User: The target is a STAS domain-containing protein from Nocardioides.

Target sequence: MEEPPFASVVDPATRTVTVTGGVWGFRDVEELDRAITTASTGLTQSITLDLTRAEFLPSLGIGTLLSLRRRMRLHGADLTVVAAPGTVAHRVLMITGVEVVESDG

Starting binder: SNKRKKLIKKRLRKDLRYLKKFLRRADSDSDDDDDDDDDDDDEDIRRFYRYFKKSGPFNRRMIRALIKAVEEILEELEEEEEEE

This is the structural model for those sequences.
């Protein structure tokens, strides 16, 4: 097993979901969706997704983040995505025009 | 790490295959490539398609942007490997 499983932690004080495991396959993206949906109280509260430790984000993940952000904005909330420059995840987000906040963690 | 680069390249190649398959279906006005085929990628492909449809209208422009992004990243990783 070369791909770490999905894992995340939630800091309620900062409303931040930090991905501490991997996002490599479809199951990981489904768990990411669930983590965001839960932390945002059904997409009704703004949260931050911290991807600075994730080396990868599959193409399915891009579509999922765009869908979640759009759906959150319909409720007056927003999804802030933080990514580390130099990672593949950051590069895919930038090329596809997904707005991100840059941080090295 | 070399092992992480190999894993990322493997996943990028898989993504590229899926994106190109979806682009071909978007270019065709017919369902001549029956996507009900039961091959080893079937469940993954169906999940991928459902998420793109849920993100909004299935969009050739977005798929082409993703293909370009994946190809650029893959080329960069392969060039780094050659320098070793």
């Amino acid at each position: 097993m070369e791909e770490p499983p999905f894992a995340s932690v939630v800091d309620p004080a900062t409303r931040t979901v930090t991905v501490t495991g991997g996002v490599w396959g479809f199951r990981d993206v489904e768990e990411l969706d669930r983590a965001i949906t839960t932390a945002s109280t059904g997409l009704t509260q703004s949260i931050t997704l911290d991807l600075t430790r994730a080396e990868f984000l599959p193409s399915l993940g891009i579509g999922t983040l765009l869908s979640l952000r759009r759906r959150m904005r319909l409720h007056g909330a927003d999804l802030t995505v933080v990514a580390a420059p130099g990672t593949v995840a950051h590069r895919v987000l930038m090329i596809t025009g997904v707005e991100v906040v840059e941080s090295d963690g | 790490s070399n092992k992480r680069k190999k894993l990322i390249k493997k996943r990028l190649r898989k993504d590229l295959r899926y994106l190109k398959k979806f682009l071909r279906r978007a270019d065709s006005d017919s369902d001549d490539d029956d996507d009900d085929d039961d091959d080893d990628d079937d469940e993954d492909i169906r999940r991928f398609y459902r998420y793109f449809k849920k993100s909004g209208p299935f969009n050739r422009r977005m798929i082409r942007a993703l293909i370009k992004a994946v190809e650029e990243i893959l080329e960069e990783l392969e060039e780094e490997e050659e320098e070793e």

Expert: Every structure and effect on binding described here comes from computation, not experiment.

User: What does I8Y/L19F/D44Y do to the binder?

Expert: It is expected to reduce affinity, so the starting design remains the reference. Originally, binder I8 rests against target W24, F56 and V88, L19 grazes target S59, and D44 meets target F26. The mutant cannot be placed reliably on the target, so its contacts cannot tell us which change is responsible.

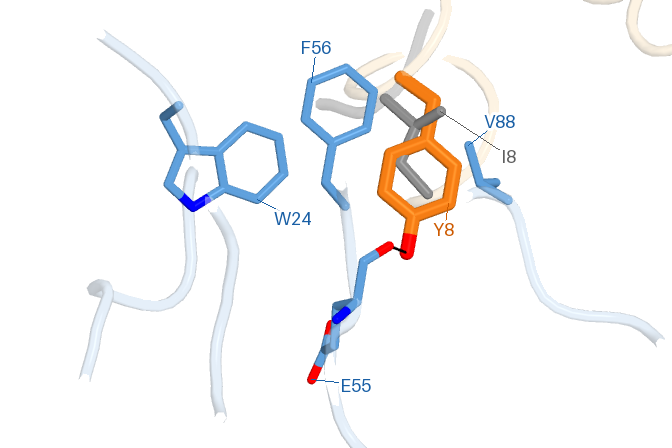
Binder change I8Y, with the old side chain in gray, the new one in orange, and target W24, E55, F56 and V88 in blue. In every panel, a dashed line is a polar contact in that particular model; only those that persist from model to model count as bonds in the text.

User: What about R47K?

Expert: Predicted affinity holds steady, and the reference keeps R47. In the binder's second helix, arginine forms a salt bridge with target E30, whereas lysine lies against target F26. One contact may make up for the other.

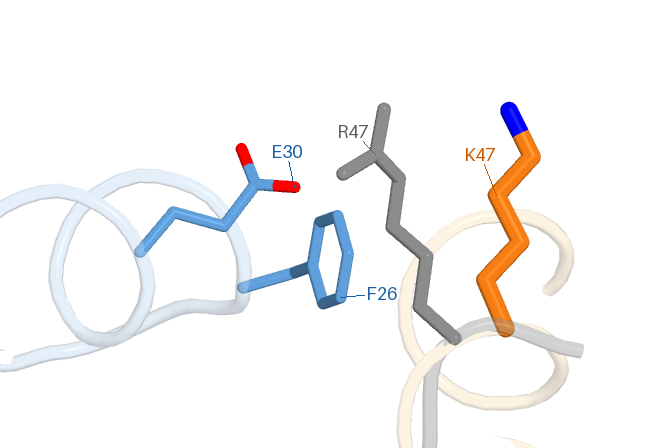
R47K beside target F26 and E30.

User: And I8V/R11Q/A65G?

Expert: Little difference in affinity is expected, and none of these changes is kept. Binder V8 retains isoleucine's partners. Q11 stays against target W24 and F56, replacing arginine's salt bridge to target E3 with a hydrogen bond. G65 gives up only a marginal contact with target I95, so the main interactions survive.

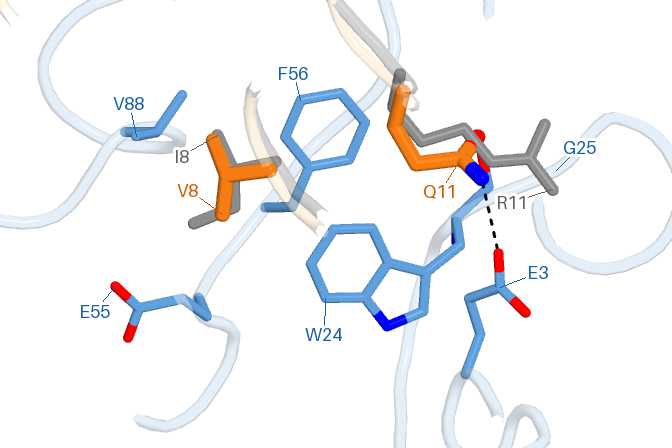
R11Q and I8V among target E3, W24, F56 and V88.

User: How does R11Y fare?

Expert: This change is expected to enhance affinity, making the mutant the new reference. In the binder's first helix, tyrosine replaces the salt bridge to target E3 with both a hydrogen bond and packing, while still touching target W24 and F56. Its ring plausibly suits these aromatic loop residues, and its hydroxyl can serve a polar partner.

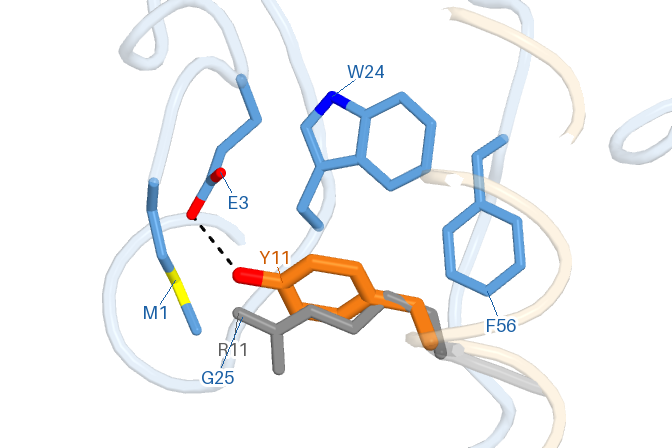
R11Y with target M1, E3, W24 and F56.

User: What happens with I8L/L12Q/F58D?

Expert: Reduced affinity is expected, so the reference stands. Binder L8 keeps target W24 and trades V88 for F56. Q12 still meets target F56, but brings a polar amide to that ring. In a binder loop, F58 lies against target G63, while D58 finds no stable partner. Either loss of hydrophobic character could contribute.

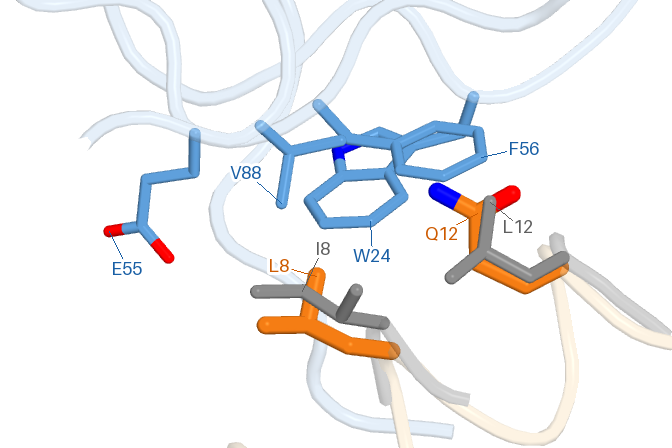
I8L and L12Q near target W24, E55, F56 and V88.

User: What about E72K/I73V?

Expert: Affinity is expected to stay similar, and neither change is adopted. In the binder's third helix, K72 meets target I95 more fully than glutamate does, while the shorter V73 loosens contact with target V88 and R91. Binder E80 also gains a salt bridge to target R91, so gains and losses may cancel.

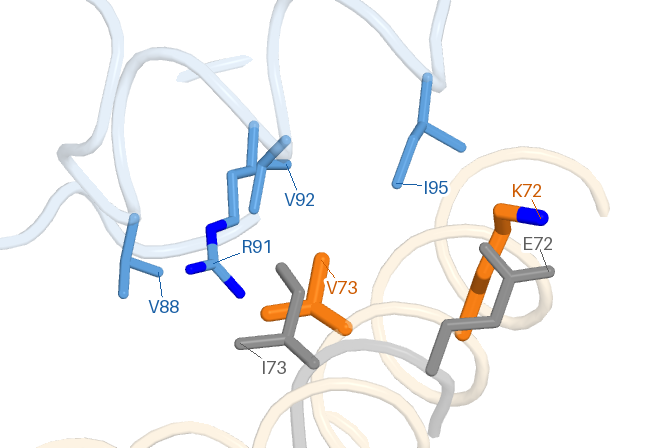
I73V and E72K facing target V88, R91, V92 and I95.

User: And R47K/L66A?

Expert: The prediction is essentially unchanged affinity, leaving the reference in place. Binder K47 again exchanges target E30 for F26. Binder L66 sits against target S59, I62 and T96, which alanine largely stops reaching. The contacts do not explain why that loss is tolerated.

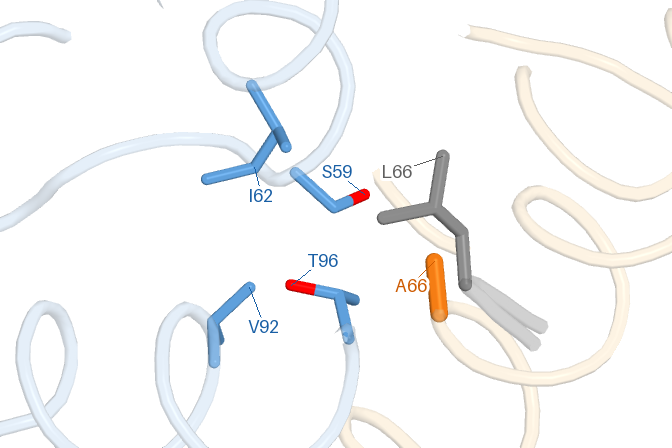
L66A opposite target S59, I62, V92 and T96.

User: What does D15A do?

Expert: It is expected to reduce affinity, so D15 stays. This first-helix aspartate touches target P58 and hydrogen-bonds to both the backbone and side chain of target S59. Alanine's methyl group can make neither bond. Binder A15, Y18 and L19 pick up contact with target L60, but that apparently cannot replace the polar interactions.

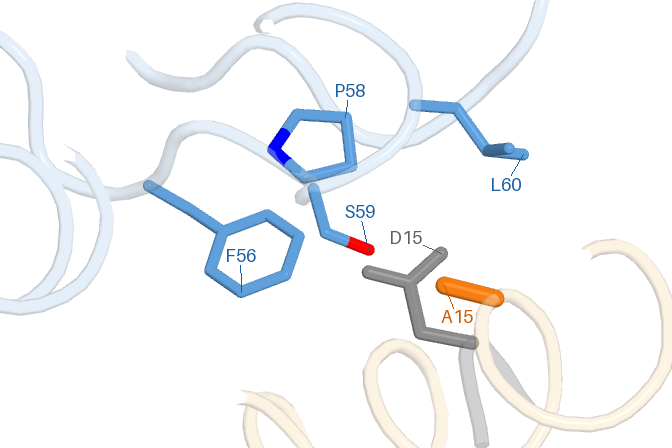
D15A beside target F56, P58, S59 and L60.

User: How about R4M/I8L/P57I?

Expert: Enhanced affinity is expected, and all three changes enter the reference. Binder M4 loses the salt bridge to target E55 but lies against E55 and W24, and L8 adds target F56. In the binder loop, P57 has no lasting partner, whereas I57 reaches G63, L66, S67 and R70 on a target helix. Covering that surface is a plausible benefit, though this mutant does not isolate it.

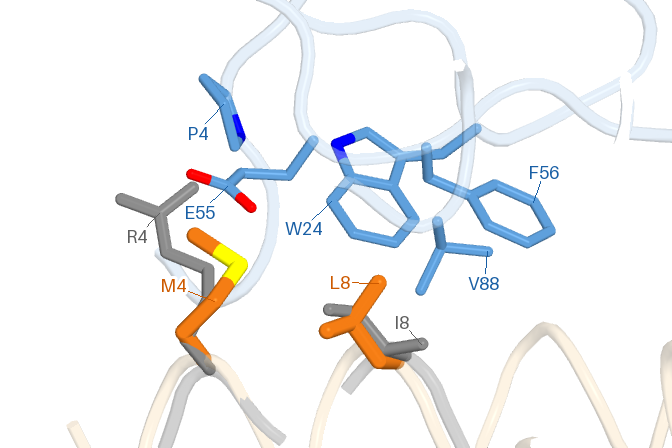
I8L and R4M with target P4, W24, E55, F56 and V88.

User: What comes of K3P/D44L/A65S?

Expert: Together they are expected to enhance affinity, and they carry forward. Binder P3 touches target M1, where lysine has no stable contact. L44 replaces a charge beside target F26 with a hydrophobic side chain, probably a better match for the ring. S65 meets target T96, where alanine only skims target I95. Any of these could contribute.

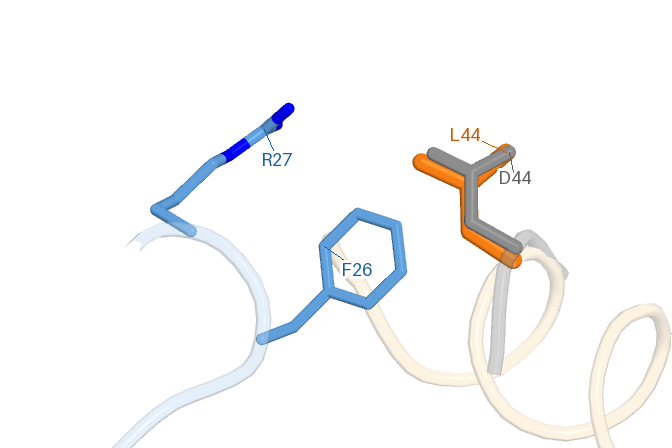
D44L next to target F26 and R27.

User: And K5I?

Expert: No appreciable shift in affinity is predicted, so K5 remains. Neither side chain at this first-helix position engages the target consistently, which probably explains the indifference.

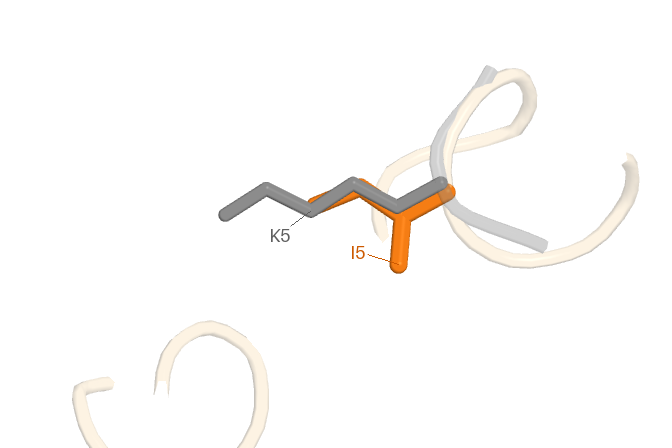
K5I, with no target residue near enough to be drawn.

User: What about S55A?

Expert: Expected affinity is about the same, and the reference keeps S55. This binder position hydrogen-bonds to target R70 through its backbone. Alanine preserves that bond, suggesting that the serine hydroxyl is dispensable.

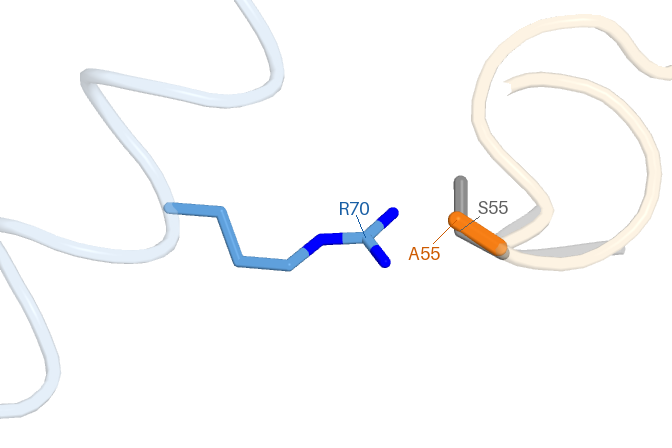
S55A alongside target R70.

User: How does L8W/F48K turn out?

Expert: The pair is expected to enhance affinity and joins the reference. Binder W8 keeps target W24 and V88, gives up F56, and adds a hydrogen bond to the backbone of target E55. Its indole offers a broad nonpolar face and a donor that leucine's side chain lacks. Binder K48 still lies against target F26, presumably using its hydrocarbon stem. The two contributions cannot be separated.

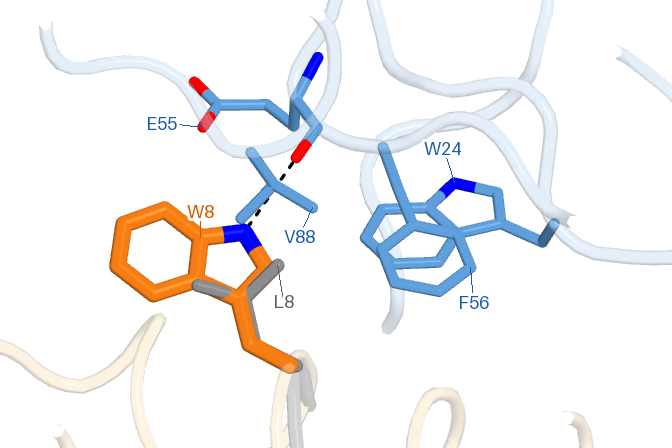
L8W amid target W24, E55, F56 and V88.

User: What does K10R/I73L do?

Expert: A large reduction in affinity is expected, and the reference is unchanged. Binder R10 gains a salt bridge to target E3, and L73 adds target V88 while retaining R91. Elsewhere, binder S65, L66 and K68 lose target T96, I62 and I95, respectively. The third helix may sit less well, since the local gains alone do not explain the result.

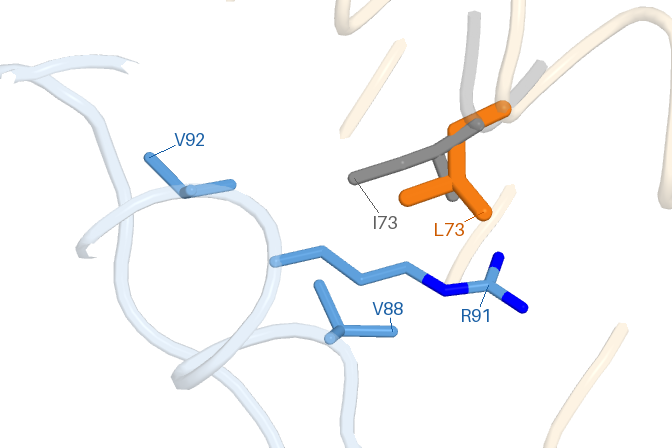
I73L near target V88, R91 and V92.

User: And I57N/I73L?

Expert: This mutant is expected to reduce affinity sharply and is set aside. Binder N57 loses target G63 and only brushes target L66, S67 and R70, while L73 keeps target R91. A polar amide may cover that helix poorly. However, I73L appears in the previous mutant too, so it may share responsibility.

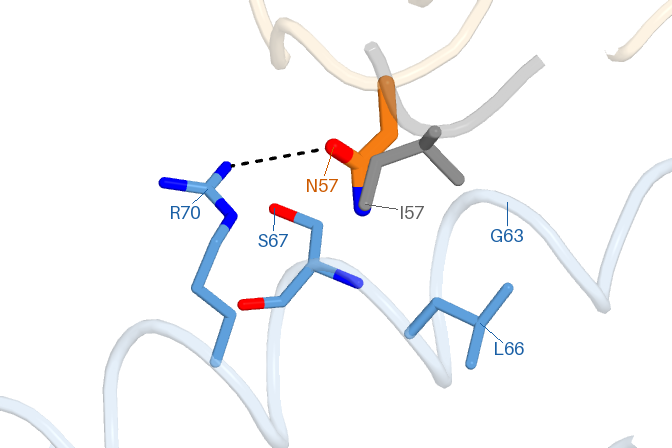
I57N opposite target G63, L66, S67 and R70.

User: What happens with D15T/F58E/E72A?

Expert: Expected affinity is greatly reduced, so none is kept. Binder T15 loses the hydrogen bonds to target S59, E58 trades target G63 for a salt bridge with target R70, and A72 loses faint contacts with target R91 and I95. The binder also shifts, and its D41 and L44 lose their packing against target F26. D15A suggests that the missing hydrogen bonds account for part of the drop.

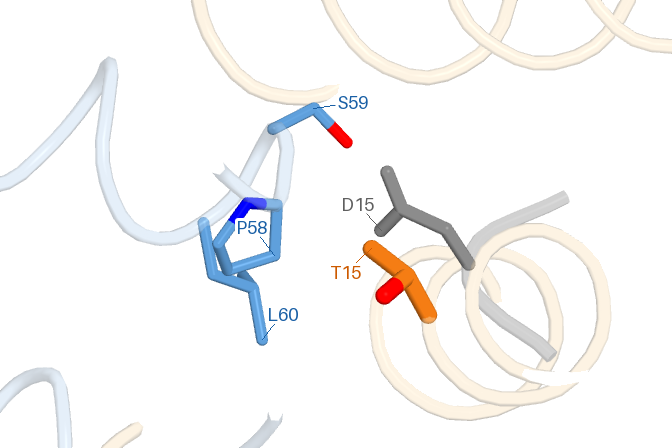
D15T beside target P58, S59 and L60.

User: How about Y11V/E72Y?

Expert: These changes are expected to reduce affinity substantially, and the reference stands. Binder V11 still touches target W24 and F56 but no longer reaches E3, while Y72 settles against target I95. Binder D41 and L44 again lose packing against target F26. Losing target E3 may matter, since arginine, glutamine and tyrosine at binder position 11 all engage it, but E72Y could also contribute.

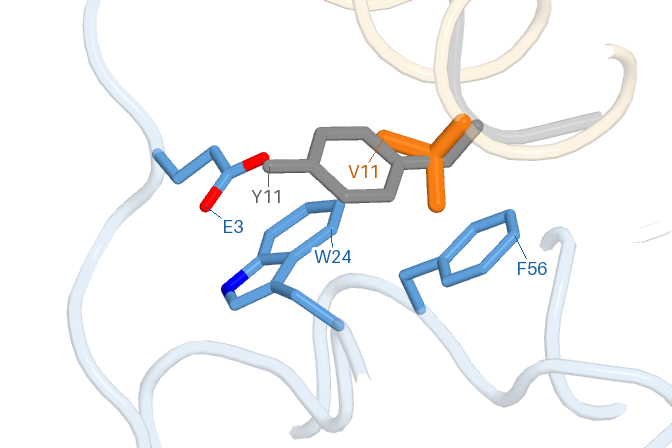
Y11V with target E3, W24 and F56.

User: Which design is best overall, and what does this target want from a binder?

Expert: The best carries K3P/R4M/I8W/R11Y/D44L/F48K/P57I/A65S relative to the start. Its interface is confidently modelled, and its affinity is expected to be greatly enhanced.

Final binder: SNPMKKLWKKYLRKDLRYLKKFLRRADSDSDDDDDDDDDDDDELIRRKYRYFKKSGIFNRRMIRSLIKAVEEILEELEEEEEEE

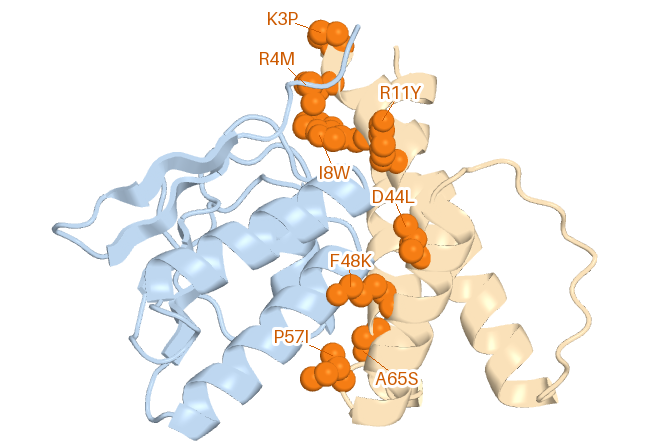
The final complex, with the target in pale blue, the binder in pale orange, and side chains that differ from the start as orange spheres.

On the binder's first helix, the predictions favor aromatic side chains that also form hydrogen bonds: Y11 against target E3, W24 and F56, and W8 against target W24, V88 and the E55 backbone. They also favor aspartate at binder position 15, bonded to target S59. Y11 and D15 have the clearest support, because single changes isolate them.

Less directly, they favor hydrophobic binder residues at other sites: L12 against target F56, L44 against target F26, and I57 and F58 along the target helix around G63. On the third helix, the best design retains I73 and the E76 salt bridge, both meeting target R91. Binder positions 5, 47 and 55 tolerate the changes tried.

The predictions argue against removing D15's hydrogen bonds. With less certainty, because the changes come in combinations, they also disfavor a short nonpolar residue at binder position 11, asparagine at 57, an acidic residue at 58 and leucine at 73.